# A helix and a strand against a bacterial cupin

A phenylalanine on one of its strands, with methionine and leucine side chains nearby, marked the binding site on a bacterial cupin type-1 domain-containing protein. The binder was an 87-residue miniprotein. All structures and outcomes here were computed, and none was measured in a laboratory.

Target sequence: MNQPLKISLNSQNSFKLKDLTMKLSESEAFFDGNTEVHFHFSDLYMVISGKATVIIGNKFTGGVEIEDGEIRNCKIENPVKYEIKKGDLLLIPAGFAHKVKTGRFKFMQFVIKIPYGEVI

Starting binder sequence: MSEEEKKKLKKYIDLLIEATVNLNKLQVGNAEEVEVIKREQEGNVVSYYVKVKKDGETFYFLVIAEINPETQEIKLKIDEIEEEEVQ

Predicted complex (target, then binder):
Amino acid sequence: MNQPLKISLNSQNSFKLKDLTMKLSESEAFFDGNTEVHFHFSDLYMVISGKATVIIGNKFTGGVEIEDGEIRNCKIENPVKYEIKKGDLLLIPAGFAHKVKTGRFKFMQFVIKIPYGEVI
Amino acid sequence: MSEEEKKKLKKYIDLLIEATVNLNKLQVGNAEEVEVIKREQEGNVVSYYVKVKKDGETFYFLVIAEINPETQEIKLKIDEIEEEEVQ
Repeated sequence: MNQPLKISLNSQNSFKLKDLTMKLSESEAFFDGNTEVHFHFSDLYMVISGKATVIIGNKFTGGVEIEDGEIRNCKIENPVKYEIKKGDLLLIPAGFAHKVKTGRFKFMQFVIKIPYGEVI
Repeated sequence: MSEEEKKKLKKYIDLLIEATVNLNKLQVGNAEEVEVIKREQEGNVVSYYVKVKKDGETFYFLVIAEINPETQEIKLKIDEIEEEEVQ
């Protein structure tokens, strides 16, 4: 299984993205988001403005399955923090529990779905 | 479409310009210059024509975004095109 990966837009690496589904996500300052798990796709966060801490773990307990492959409000085991800001992308592999926290800045990003089995 | 709906759509279209620039930087890896040179809109579908320069080479991309007005979900397709296709 892949690990979370933080990527800079200034990276020499290229990523061929052809067909995307994405949604704008806006968070106020001092936001503490709900924990989510997606089993059928990975998330690629593309930061537009502000800063956030994304807390991620490959294991979790509890939560509620709100639809096939979608868990909410679970507890992240052995969490790892990723700091992201404008110019950063963050790949969160399918099956990893994650949540978004903001500090003093409003935060805006596009959340891109990467279908299971596709390589970024 | 109401004036509020038009303003909301314009916000998304403007934010998609930055997303389009970022996505095309990823297509070629650390592009030197990325510019949206033409934009076309038909309702909730927007086409962005993008010129990318890297290492003395020029690339052109067509980015088509369809914005779902109910869900705010965006379906986006990126294809490399030739200069003569930029119209």

The binder's first helix lay across the target's Phe110 and its hydrophobic neighbors, while the binder's fourth strand formed backbone hydrogen bonds with target Lys18, Leu20 and Met22. Each variant was made from the working design, the best so far, and compared with it. All substitutions were in the binder.

## Met15, Met18, Glu75 and Asp77

With methionine in place of both Leu15 and Glu18, glutamate in place of Lys75 and aspartate in place of Lys77, the variant ranked far worse and had no reliable pose. Binder Leu15 had rested on target Leu24, Met108 and Phe110, and binder Glu18 had paired with target Lys86, a salt bridge methionine cannot form. Both lysines had been peripheral.

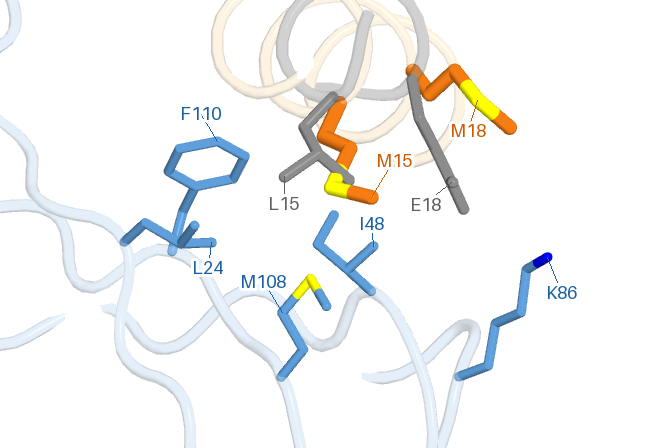
Methionines in place of Leu15 and Glu18, overlaid on the earlier pose (old side chains gray, new orange), near target Leu24, Lys86 and Phe110 (blue). Here and below, any dashes link polar atoms that lie close in one sampled model; only those that persist from model to model count as bonds in the text.

## Val20 and Ser72

Valine in place of Thr20 and serine in place of Gln72 were predicted to strengthen binding, and both were kept. Position 20 made no steady contact and position 72 only grazed the target, so the benefit was perhaps indirect. Binder Asp79 gained a salt bridge to target Lys18, while binder Leu23 left target Met46.

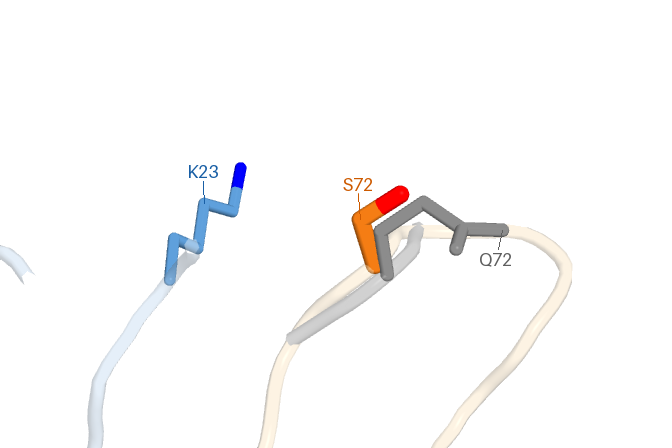
Serine in place of Gln72, beside target Lys23.

## Asp18 and His19

Aspartate in place of Glu18 and histidine in place of Ala19 sent computed binding sharply down. Although still acidic, the shorter Asp18 reached neither Ile48 nor Lys86 of the target. His19 spread onto target Met46 and Ile48, but binder Leu16 lost target Phe110, suggesting crowding under the helix.

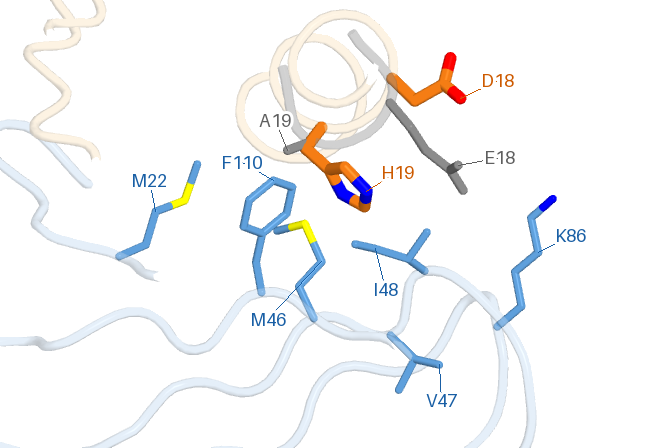
Aspartate in place of Glu18 and histidine in place of Ala19, near target Met46, Ile48, Lys86 and Phe110.

## Ser23, Asn26, Met74 and Asn79

Serine in place of Leu23, asparagine in place of both Leu26 and Asp79, and methionine in place of Ile74 ranked far worse, leaving the pose uncertain. The two leucines had covered target Leu9, Phe15, Leu20 and Leu89, a surface that polar replacements probably suited poorly. Asn79 also lacked the charge that had paired with target Lys18.

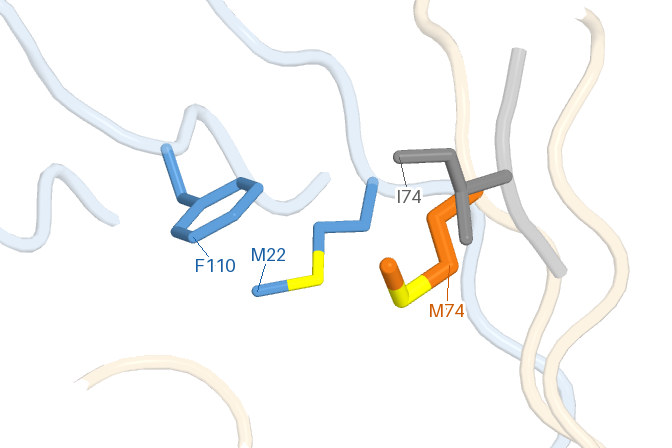
Methionine in place of Ile74, beside target Met22 and Phe110.

## His12, Asp32, Ala34 and Ile45

Histidine in place of Tyr12, aspartate in place of Glu32, alanine in place of Val34 and isoleucine in place of Val45 left computed binding about level, and were not adopted. The histidine ring lay against target Leu24 as tyrosine's had. The other three positions had no steady target contact.

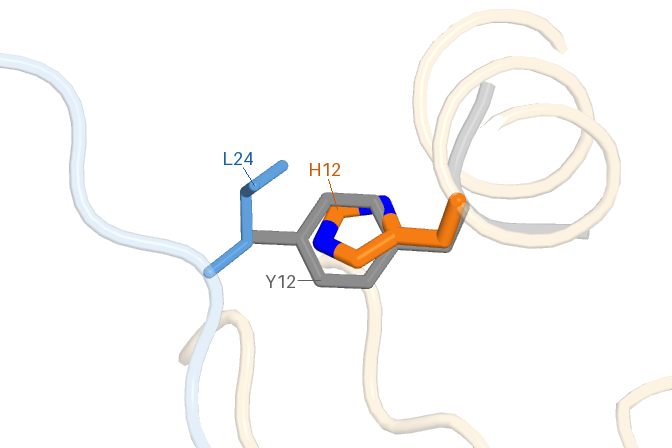
Histidine in place of Tyr12, beside target Leu24.

## Lys29, His30, Gln54 and Val76

With lysine in place of Gly29, histidine in place of Asn30, glutamine in place of Lys54 and valine in place of Leu76, the modelled interface deteriorated badly. No dependable pose emerged. Binder Asn30 had held the target loop at Ser11 and Gln12, and binder Leu76 had nestled against target Leu20 and Met22, so either end of the interface may have suffered.

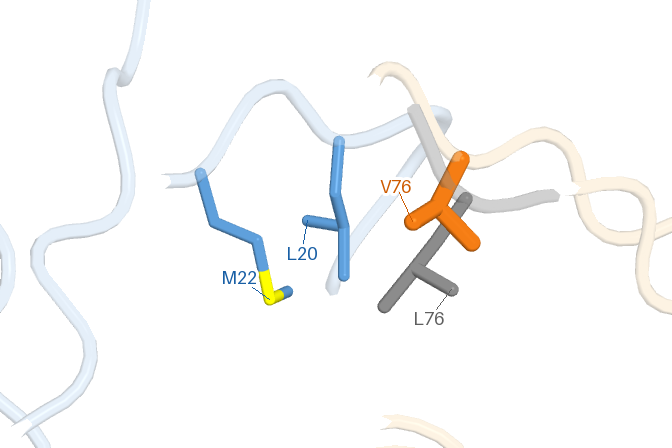
Valine in place of Leu76, near target Leu20 and Met22.

## Arg11 and Lys27

Computed binding went up with arginine in place of Lys11 and lysine in place of Gln27, and the pair entered the working design. Arg11 preserved the salt bridge to target Glu26. Lys27 kept a hydrogen bond to the backbone of target Leu17 but lost one to target Lys16. These contacts did not explain the gain.

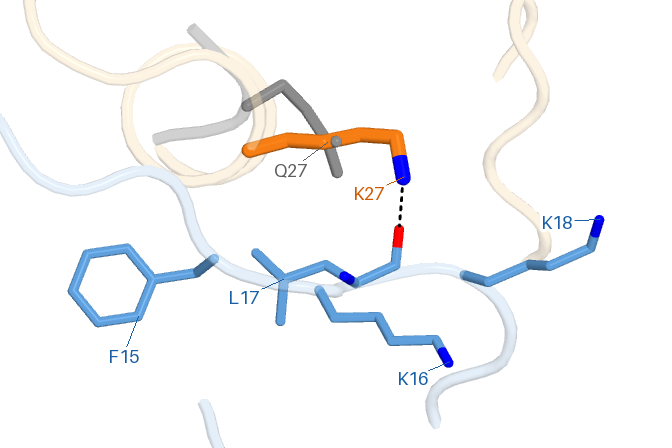
Lysine in place of Gln27, near target Lys16 and Leu17.

## Ile12, Val13, Gly66 and Asn72

Isoleucine in place of Tyr12, valine in place of Ile13, glycine in place of Glu66 and asparagine in place of Ser72 ranked much worse, with no trustworthy pose. Binder Tyr12 and Ser72 had both engaged target Leu24, the latter through its backbone. The other positions lacked steady target contacts, though glycine may have destabilized the binder's third strand.

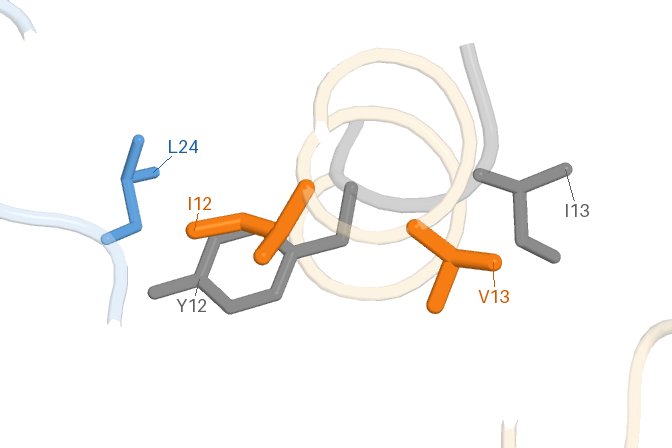
Isoleucine in place of Tyr12 and valine in place of Ile13, overlaid on the earlier pose near target Leu24.

## Phe16 and Leu19

Phenylalanine in place of Leu16 and leucine in place of Ala19 were predicted to weaken binding greatly. Both still touched target Phe110, and Leu19 added target Met22 and Met46, but binder Asp79 lost its salt bridge. As with His19, the extra bulk may have disturbed an already close fit.

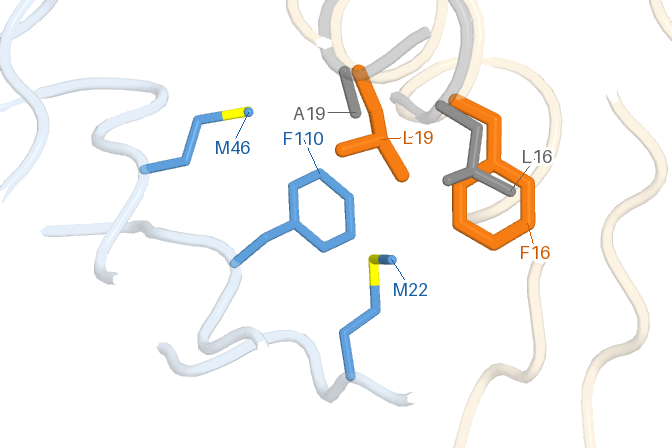
Phenylalanine in place of Leu16 and leucine in place of Ala19, near target Met22, Met46 and Phe110.

## Arg18 and Ala22

Computed binding fell steeply with arginine in place of Glu18 and alanine in place of Asn22. Arg18 hydrogen-bonded to the backbone of target Ile48 but put a positive charge beside target Lys86, probably turning attraction into repulsion. Ala22 retained target Leu9 and Met46, while binder Asp79 again lost its bridge.

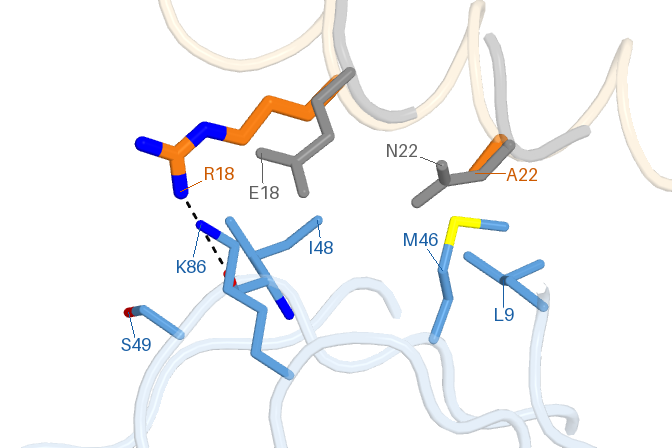
Arginine in place of Glu18 and alanine in place of Asn22, near target Leu9, Met46, Ile48 and Lys86.

## His30 and Trp77

A variant with histidine in place of Asn30 and tryptophan in place of Lys77 ranked far worse and could not be placed reliably. Binder Lys77 had only brushed the target, whereas binder Asn30 had bonded to target Ser11 through its backbone. Histidine may have fitted that loop poorly, though tryptophan could also have contributed.

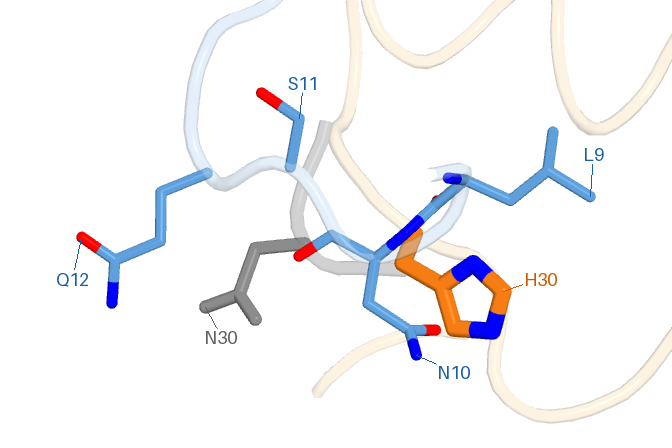
Histidine in place of Asn30, overlaid on the earlier pose near target Ser11 and Gln12.

## His11, Phe16, Phe74 and Trp77

Histidine in place of Arg11, phenylalanine in place of both Leu16 and Ile74, and tryptophan in place of Lys77 made the modelled interface deteriorate severely. With the pose unresolved, the cause was uncertain. Mostly neutral histidine would pair poorly with target Glu26, and two new rings might have crowded target Phe110.

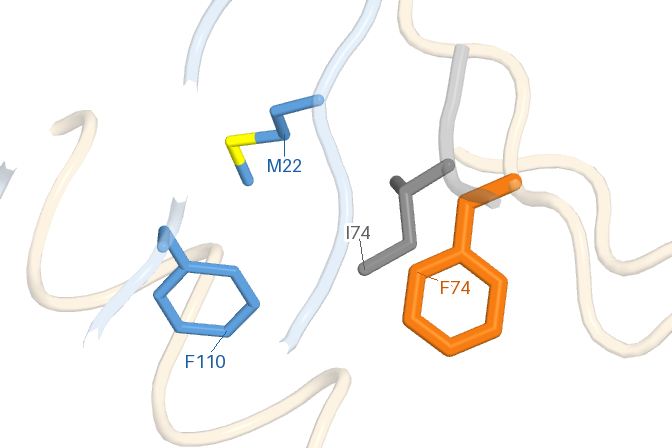
Phenylalanine in place of Ile74, overlaid on the earlier pose near target Met22 and Phe110.

## Ala24, Arg25, Ala46 and Asn87

With alanine in place of both Asn24 and Val46, arginine in place of Lys25 and asparagine in place of Gln87, the modelled interface improved. All four were carried forward. Arg25 settled against target Leu9, which lysine had only skimmed, and binder Asn30 gained a hydrogen bond to target Gln12. The other three made no steady contact, although helix-favoring Ala24 may have helped indirectly.

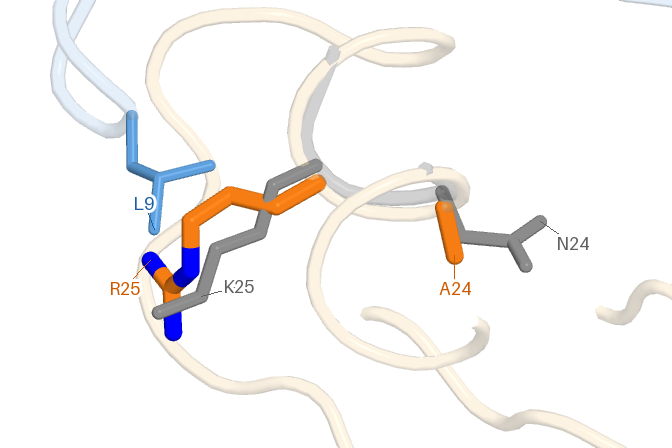
Alanine in place of Asn24 and arginine in place of Lys25, near target Leu9.

## Phe12, Glu25, Val26 and Ile76

Phenylalanine in place of Tyr12, glutamate in place of Arg25, valine in place of Leu26 and isoleucine in place of Leu76 ranked far worse, without a credible pose. Binder Leu26 had reached target Leu9, Phe15, Leu17 and Leu89. Valine, shorter and less suited to helices, might have left that pocket underfilled.

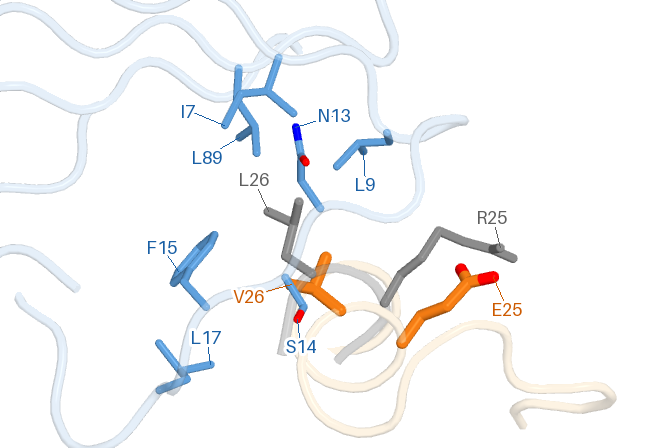
Glutamate in place of Arg25 and valine in place of Leu26, near target Leu9, Phe15, Leu17 and Leu89.

## Ala73 and Ser76

Alanine in place of Glu73 and serine in place of Leu76 were predicted to weaken binding drastically, and no firm pose remained. The original side chains had leaned on target Thr21 and Met22, respectively. Trimming both probably removed packing that supported the paired strands.

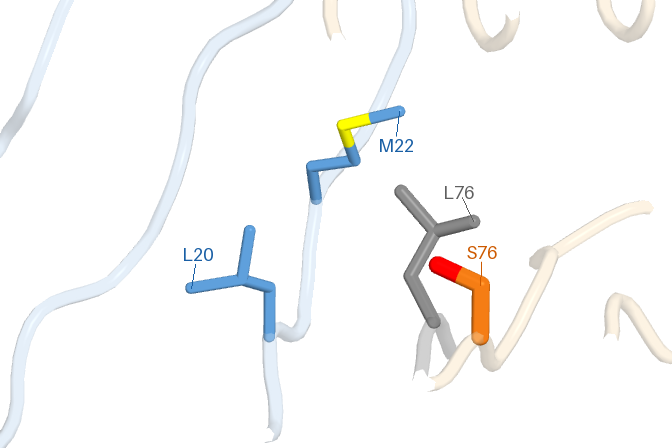
Serine in place of Leu76, overlaid on the earlier pose near target Leu20 and Met22.

## Arg27 and Val74

The ranking hardly moved with arginine in place of Lys27 and valine in place of Ile74, so the working design stood. Arg27 kept the hydrogen bond to target Leu17 and added packing there. Val74 held target Met22 but lost target Phe110, so small gains and losses may have cancelled.

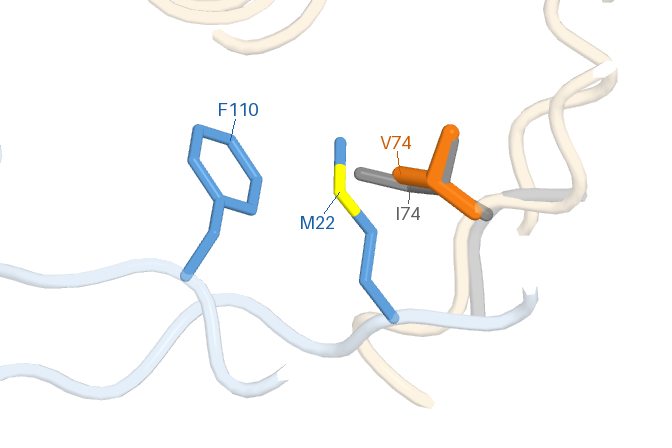
Valine in place of Ile74, near target Met22 and Phe110.

## Val30 and Phe76

Valine in place of Asn30 and phenylalanine in place of Leu76 lowered computed binding markedly. Val30 lost the hydrogen bonds to target Ser11 and Gln12. Phe76 added target Leu20 and Ile112, but binder Leu23 lost target Leu20 and Met46, and binder Lys27 lost target Leu17, as though the ring had displaced the helix.

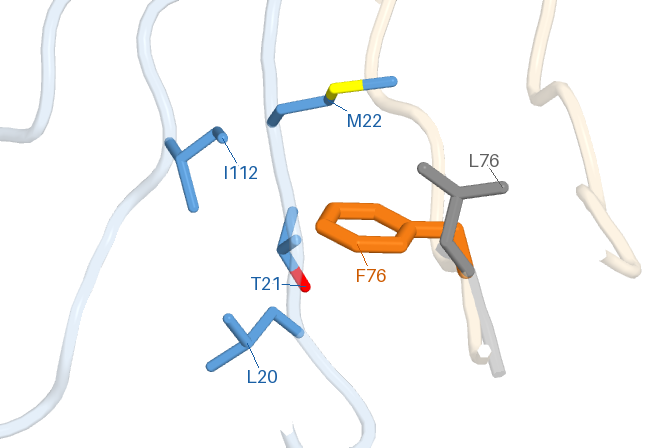
Phenylalanine in place of Leu76, near target Leu20, Met22 and Ile112.

## Tyr18 and Gly75

Tyrosine in place of Glu18 and glycine in place of Lys75 ranked worse. Tyr18 lay against target Met46, Ile48 and Lys86 and bonded to the backbone of target Val47, but the salt bridge was gone. Binder Arg25 and Leu26 both lost target Leu9, and glycine may have loosened the binder's strand.

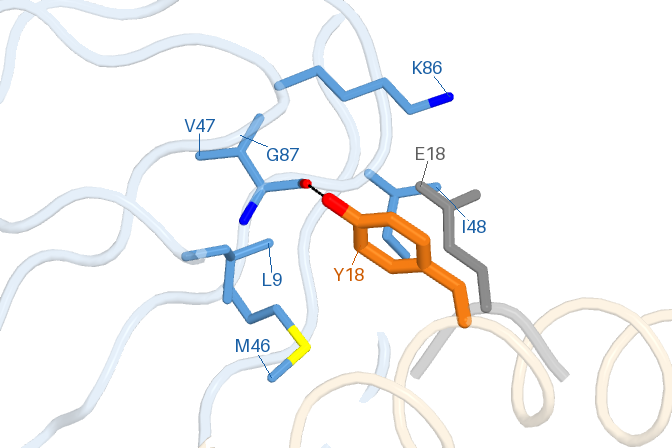
Tyrosine in place of Glu18, near target Met46, Val47, Ile48 and Lys86.

## What the predictions favored

The best design combined Arg11, Val20, Ala24, Arg25, Lys27, Ala46, Ser72 and Asn87. It ranked far better than the start, with a confidently modelled interface.

Final binder sequence: MSEEEKKKLKRYIDLLIEAVVNLARLKVGNAEEVEVIKREQEGNVASYYVKVKKDGETFYFLVIAEINPETSEIKLKIDEIEEEEVN

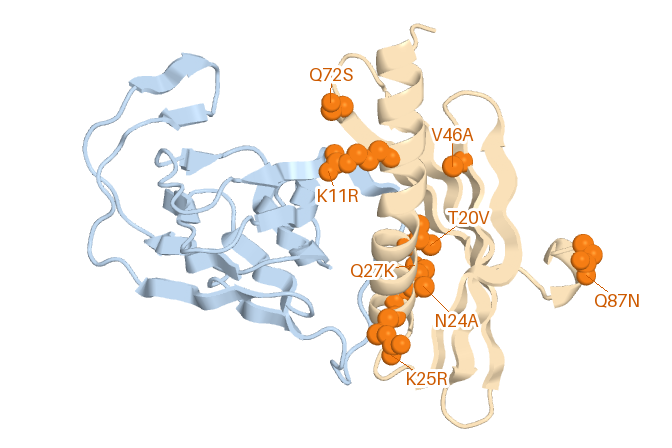
The final complex, with the target pale blue, the binder pale orange and substituted side chains as orange spheres.

Because substitutions always came in groups, preferences at single positions remained inferences. On the binder's helix, the predictions favored leucines at 15, 16, 23 and 26 over the target's hydrophobic surface, and a small Ala19 against target Phe110. On its strand, they favored backbone pairing, with leucine at 76 and isoleucine or valine at 74 against target Met22.

Around that core, they favored binder Glu18 facing target Lys86, a positive charge at 11 facing target Glu26, and binder Asn30 at the target loop. Binder Arg25 on target Leu9, and lysine or arginine at 27 beside target Leu17, also suited the models. The changes to avoid were added bulk at 16, 19, 74 or 76, shorter or polar replacements for the interface leucines, and loss of Glu18 or Asn30, even where the new side chain touched more of the target.